# Reshaping a nanobody against a WLM domain-containing protein

We began with a 117-residue nanobody that rested its CDR3 loop and part of its framework against the target, a WLM domain-containing protein from Eubacteriales.

The target sequence, possibly one domain of the protein: MLTEQEQQYFDDIVTNIKLKFNIIIPILAYDHGKVEGYENALGIAYADENKKVYQITVDEFFIHECYCDHRWSQGIRGANSWPKLEPESLEGLICHEIAHMKYLRHGRWHKRETERLFNVISNEHSQSA

The starting nanobody: QVQLVESGGGLVQAGGSLRLSCAASGIIVEFNSMAWYRQDPGKQRALVARITRGGETKYDDSVKGRFTISRDNAKNTVHLQMNSLKPEDTAVYYCNAIDFEESQRYWGQGTQVTVSS

The two are predicted to dock like this:
């Protein structure tokens, strides 16, 4: 279960991405450990019978780790402050799942779309900082 | 199918050493991010050490200088050398892998490390 701070951190990132790319489907935090067959997934893109993605979920433990890394980058030390995974970020994972709206299978085109989406976000964040 | 199998845990006196090993199959250790996590009762798993695809290592401050993560690409294994062990190092230790192309995270079954005073 996410803390209020972790949920807000996630929600703010999701809102920014959804506005940037005109995404209307839900992007939600969820405990993937409770999803039979998807316990190992960092993100899940849910598709209907027509292969259209209608929902995305992001694993709560991954969000927790991203928030710990965020606190670390802010100079906070102690409990729940920890540098985490490189190169995967919360924004990068969300872009990975959004790319399934165009390319449902993993492959060259999905990877290219993921990188395109992430580069747009990364350039904005770099300029704003 | 990805499988991570830990070994090397056990009971050791404070000041002693253990070497944890994680044999991986279905995933190539050299091309993926590998890590060791620990879990205390009632708490979330916490990162202990990570080795990135490029070989960069990162450690929790509490183990820096005492623990060393390494990999053997030929044997497709990851190790955690644990020196100068303390009672507070007592926990279940898990091998962890992230497959970046598939956005999947994998865990081993865990191995108990118990450090007696």
């Amino acid at each position: 279960m996410l803390t209020e701070q972790e949920q807000q951190y996630f929600d703010d990132i999701v809102t920014n991405i959804k506005l940037k790319f005109n995404i209307i489907i839900p992007i939600l935090a969820y405990d993937h450990g409770k999803v039979e067959g998807y316990e190992n997934a960092l993100g899940i893109a849910y598709a209907d019978e027509n292969k259209k993605v209608y929902q995305i979920t992001v694993d709560e433990f991954f969000i927790h780790e991203c928030y710990c890394d965020h606190r670390w980058s802010q100079g906070i030390r102690g409990a729940n402050s920890w540098p985490k995974l490189e190169p995967e970020s919360l924004e990068g994972l969300i872009c990975h799942e959004i790319a399934h709206m165009k390319y449902l299978r993993h492959g060259r085109w999905h990877k290219r779309e993921t990188e395109r989406l992430f580069n747009v976000i990364s350039n904005e964040h770099s300029q704003s900082a | 199918q990805v499988q991570l199998v830990e070994s090397g845990g056990g009971l050791v006196q404070a000041g002693g050493s253990l070497r944890l090993s994680c044999a991986a199959s279905g995933i190539i250790v050299e091309f993926n991010s590998m890590a060791w996590y620990r879990q205390d009762p009632g708490k979330q798993r916490a990162l202990v050490a990570r080795i990135t695809r490029g070989g960069e290592t990162k450690y929790d401050d509490s183990v820096k200088g005492r623990f060393t993560i390494s990999r053997d690409n030929a044997k497709n294994t990851v190790h955690l050398q644990m020196n100068s062990l303390k009672p507070e190092d007592t926990a279940v230790y898990y091998c962890n892998a992230i497959d970046f192309e598939e956005s999947q995270r994998y865990w081993g079954q865990g191995t108990q490390v118990t450090v007696s005073s």

In CDR3, S103 and R105 made main-chain hydrogen bonds to a target loop, at L42 and N40 respectively. Nearby, F100 leaned on target P87 and E88, and E102 met target H106. From the framework, Y37, Q44 and W107 gathered around F61 on a target helix.

However plausible they sound, all the structures and binding effects here were computed, not measured. Each variant was built on, and compared with, the best design so far, which I'll call the baseline.

## R50F/Y59R/E101L/R105A

With R50F/Y59R/E101L/R105A, the nanobody's predicted affinity fell. In CDR3, alanine at 105 kept the main-chain bond to target N40 but gave up arginine's packing against L42 and F61 and its salt bridge to E65. In CDR2, position 50 lost target L85, while R59, like L101 in CDR3, only grazed the target. The pose also shifted, and no single mutation could be blamed.

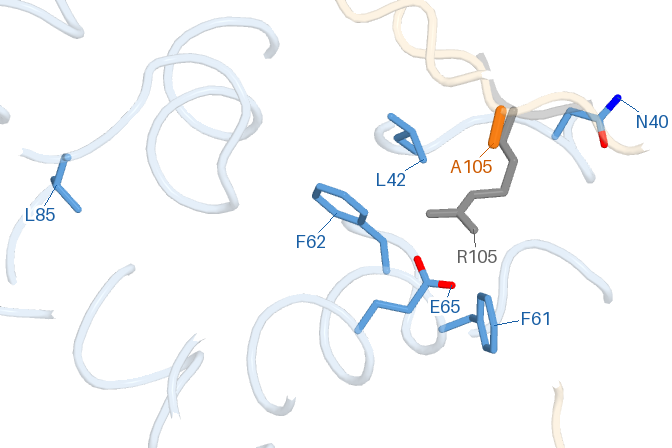
R105A, with the old side chain in gray, the new in orange, and target residues including N40, L42, F61 and E65 in blue. These views use one predicted model apiece and draw its polar contacts as dashes; the description keeps to bonds found in a majority of the models.

## E102P

The model said E102P greatly weakened the interface. The glutamate had lain against target H106 and hydrogen-bonded to it; with proline, the nanobody could not be placed reliably. Proline removes that side-chain bond and restricts the backbone, so it may have distorted CDR3.

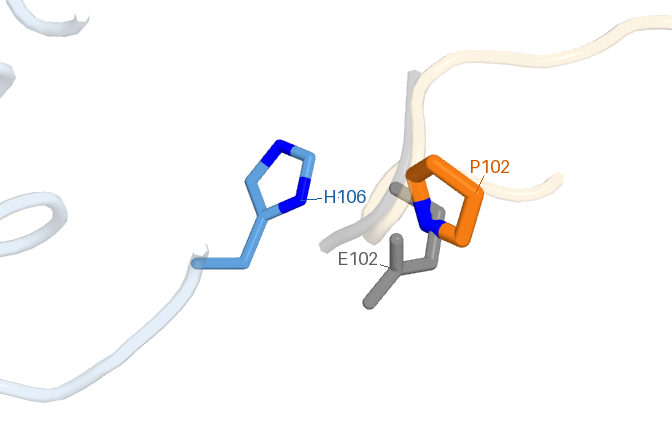
E102P beside target H106.

## F100Y/E101Q/S103T/R105N

With F100Y/E101Q/S103T/R105N in place, predicted binding fell sharply. These CDR3 mutations altered both the residues bonded to target N40 and L42 and the ring resting on target P87 and E88. No dependable pose emerged, so the contacts could not tell us which mattered.

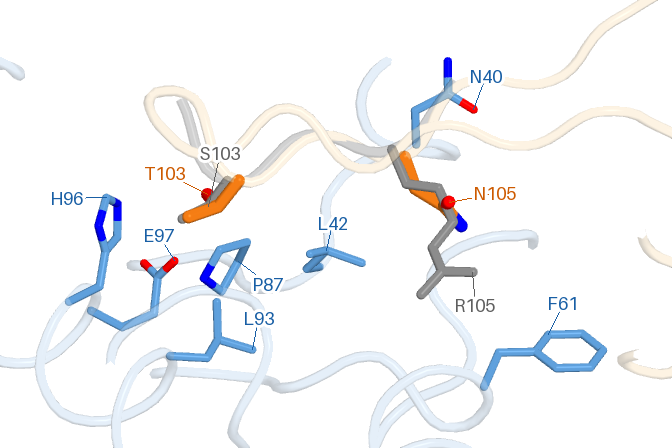
S103T/R105N, with target residues including N40, L42, F61 and H96.

## I98L

With I98L, the nanobody likely ranked above the baseline in predicted binding. At this CDR3 position, isoleucine had only brushed target L42, whereas leucine settled against it. Moving the side chain's branch outward probably improved the hydrophobic fit. Elsewhere, binder F100 reached target F62, and binder R53 formed a salt bridge with target E88. This variant became the baseline.

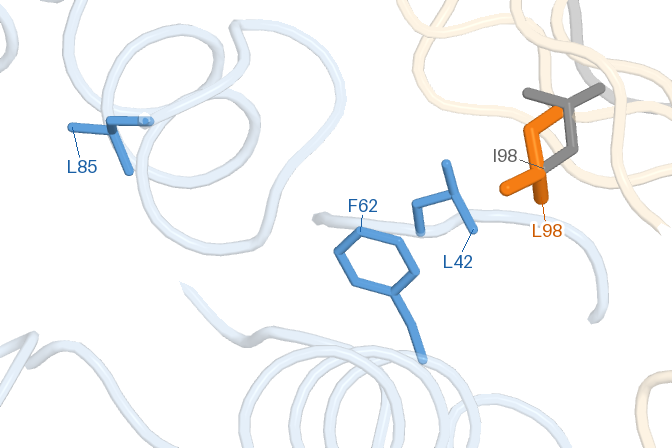
I98L with target L42, F62 and L85.

## S103K

With S103K, computed affinity dropped. In the baseline, this CDR3 serine hydrogen-bonded to target E97 and the backbone of G43. Lysine lost those bonds, although it kept the main-chain link to target L42, lay along L93 and H96, and paired with E88. The pose shifted, and binder R53 lost its own bridge to target E88. The new charge pair apparently did not repay what it displaced.

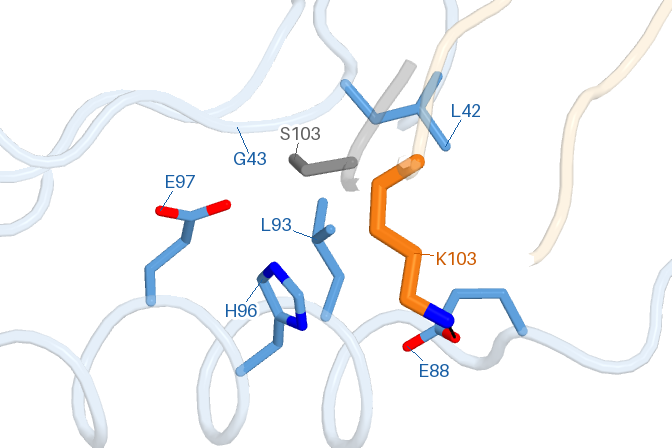
S103K among target L42, G43, E88, L93, H96 and E97.

## R105S

According to the model, R105S strengthened the interface. Serine preserved CDR3's main-chain bond to target N40 and its contact with L42, while shedding arginine's packing on F61 and salt bridges to D59 and E65. The contacts did not explain the gain, though it suggested those bridges were dispensable here. The baseline now carried I98L/R105S.

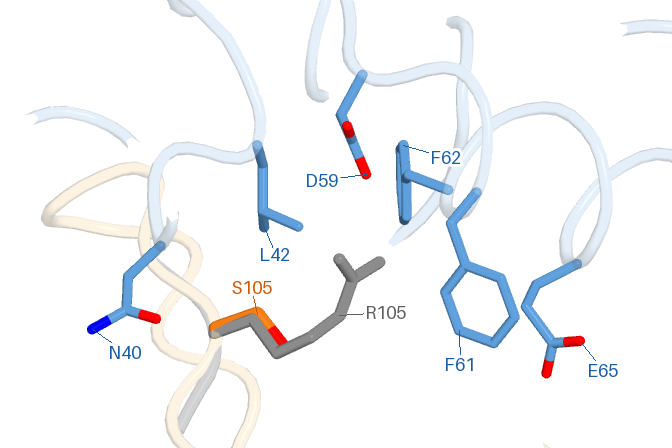
R105S with target residues including N40, L42, D59, F61 and E65.

## E102V

Once E102V was in place, modelled binding fell. Valine still rested against target H106 but could not hydrogen-bond to it, and the neighboring binder residue, E101, lost its backbone bond to target H96. Packing alone seemed a poor substitute for a polar partner to the histidine.

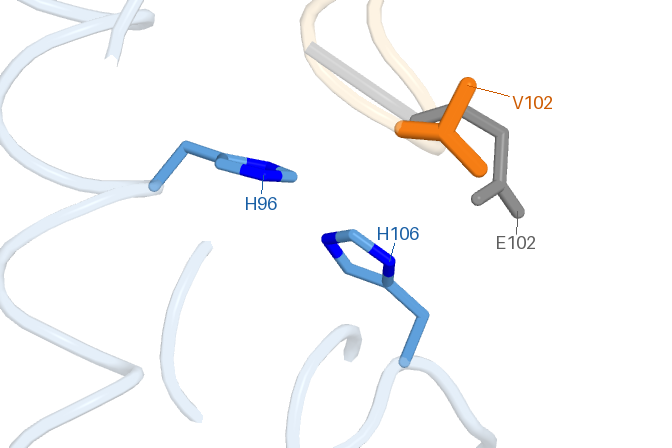
E102V with target H96 and H106.

## E101D

With E101D, the nanobody was expected to bind about as well as the baseline. The shorter aspartate lost the salt bridge to target K111 and the backbone bond to H96, while binder S103 picked up contact with that histidine. Either the lost bonds contributed little or the new packing compensated. The baseline kept E101.

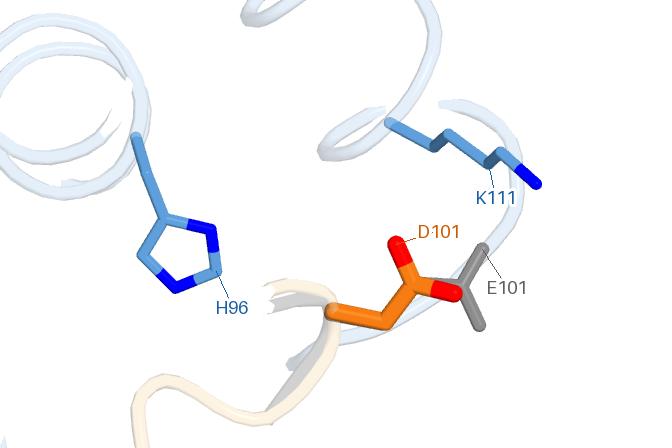
E101D with target H96 and K111.

## S103Q

With S103Q, predicted affinity fell steeply. Glutamine reached target E88 and L93 but abandoned serine's bonds to G43 and E97. Along CDR3, F100 and E101 lost their backbone bonds to target H96, and E101 its bridge to target K111. Together with the lysine result, this suggested that a long side chain overshot a small polar site.

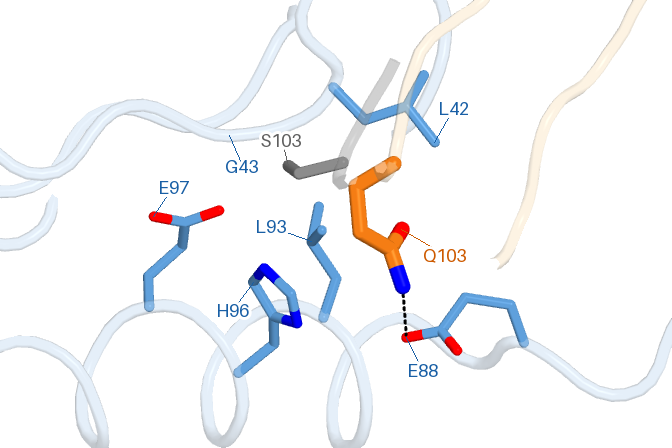
S103Q among target L42, G43, E88, L93, H96 and E97.

## F100R

The model indicated that F100R severely weakened the interface. Phenylalanine had sat against target F62 and E88, with its backbone bonded to H96. Arginine lay against target P87 and E88, losing F62 and that bond. It formed no salt bridge with target E88, and binder R53 lost the one it had. This part of CDR3 appeared to need a hydrophobic ring more than a positive charge.

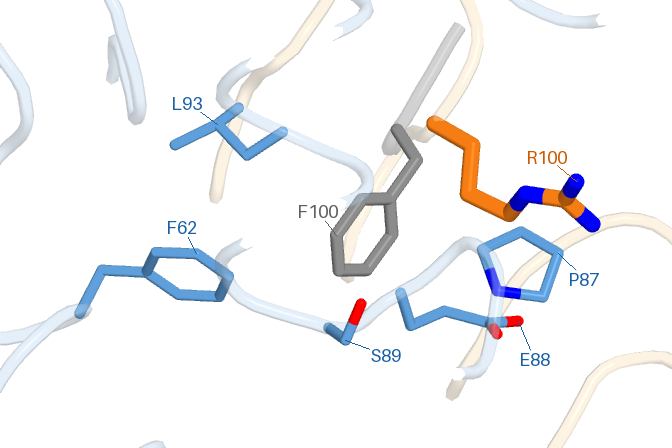
F100R with target residues including F62, P87 and E88.

## E102I

With E102I in place, computed binding declined. Like valine, isoleucine kept contact with target H106 but lost the hydrogen bond. Binder R53 gained packing against target E88, yet neither that nor the larger hydrophobic side chain seemed to make up the difference.

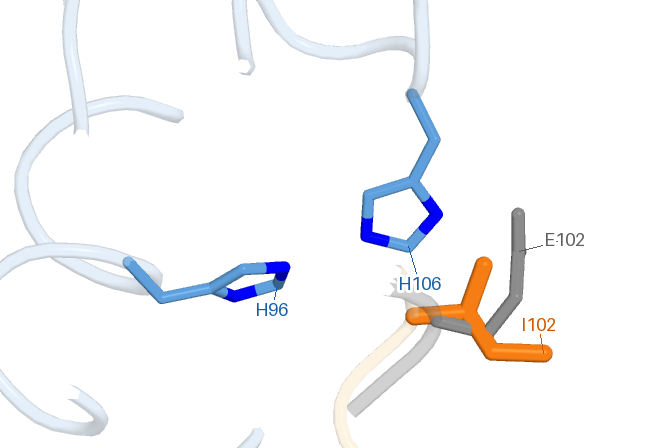
E102I with target H96 and H106.

## S33V/T52R/E102V/S105R

With S33V/T52R/E102V/S105R, the nanobody was predicted to outrank the baseline as a binder. In CDR2, T52 had made no lasting contact, but arginine formed salt bridges with target D69 and E88 and hydrogen-bonded to the E88 backbone. Binder R50 also paired with target D69. In CDR1, V33 pressed against target E88, which serine had only skimmed.

In CDR3, the restored R105 regained target F61 and E65, while V102 again lacked the bond to target H106. Valine at 102 and arginine at 105 had each fared worse in single comparisons, so I would infer that the gain came from around the acidic patch, although no variant isolated it. All four mutations joined I98L in the baseline.

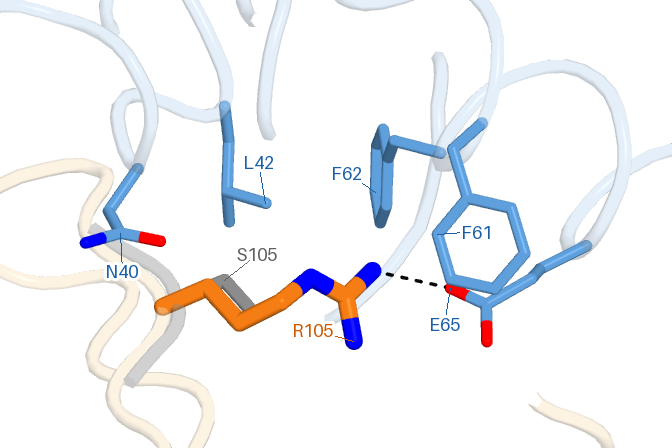
S105R with target N40, L42, F61, F62 and E65.

## E56L

With E56L, predicted affinity stayed about where it was. Neither side chain at this CDR2 position held a stable contact with the target, which probably explained the indifference. Elsewhere, binder E101 regained its backbone bond to target H96 as binder S103 lost its packing there. The mutation was not kept.

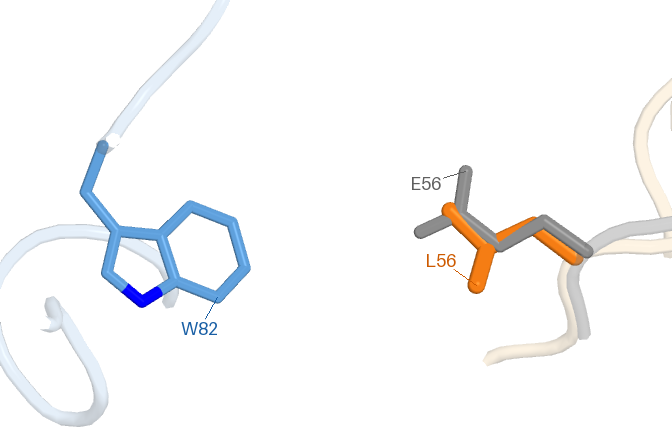
E56L with target W82.

## V33I/R50S/R52S/R53N

In the model, V33I/R50S/R52S/R53N weakened the interface. Short, neutral side chains replaced the CDR2 arginines, and their salt bridges to target D69 and E88 vanished. In CDR1, isoleucine left target E88 and merely grazed K84. This supported a role for charge pairing, without separating the individual mutations.

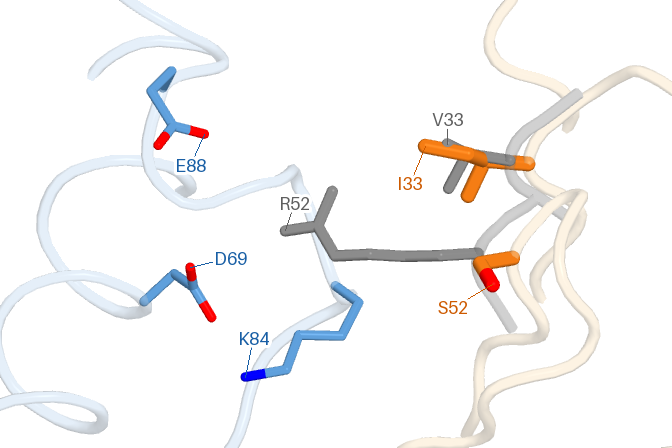
R52S/V33I with target D69, K84 and E88.

## R50G/V102S/Q104H/R105L

With R50G/V102S/Q104H/R105L in place, expected binding dropped a long way. Glycine at 50 lost the bridge to target D69. In CDR3, leucine at 105 kept the packing but lost the bridge to target E65, and serine at 102 scarcely reached target H106. Histidine at 104 gained contact with target N40 and A41, apparently too little to offset the combined losses.

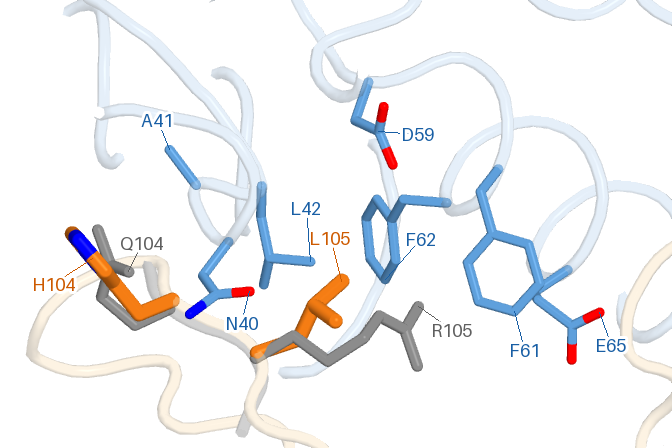
R105L/Q104H with target residues including N40, A41, L42, F61 and E65.

## The final design: S33V/T52R/I98L/E102V

The best design overall carried S33V/T52R/I98L/E102V, with position 105 back at its original arginine. It was predicted to bind far better than the start, with a confidently modelled interface.

Its sequence: QVQLVESGGGLVQAGGSLRLSCAASGIIVEFNVMAWYRQDPGKQRALVARIRRGGETKYDDSVKGRFTISRDNAKNTVHLQMNSLKPEDTAVYYCNALDFEVSQRYWGQGTQVTVSS

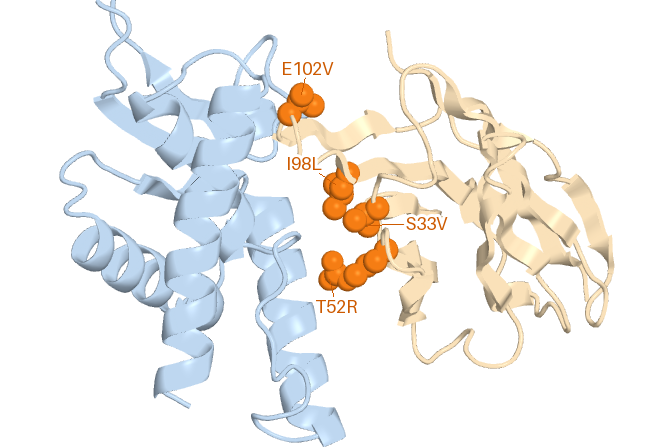
The final complex, with the target in pale blue, the nanobody in pale orange, and side chains that differ from the start as orange spheres.

So what did this target want? The predictions favored a CDR3 bonded through its backbone to target N40 and L42, with leucine at 98 against L42, phenylalanine at 100 against F62, and a small serine at 103 reaching G43 and E97. They also favored a CDR2 with arginines at 50, 52 and 53 facing target D69 and E88, accompanied by valine at 33. Framework Y37 and Q44 supported the interface at target F61.

Two residues in the final design deserved caution. In single comparisons, the predictions preferred glutamate to valine at 102, and serine to arginine at 105. Positions 56 and 101 tolerated the single mutations tried. What the predictions advised against was proline at 102, long side chains at 103, arginine at 100, and stripping the positive charge from CDR2.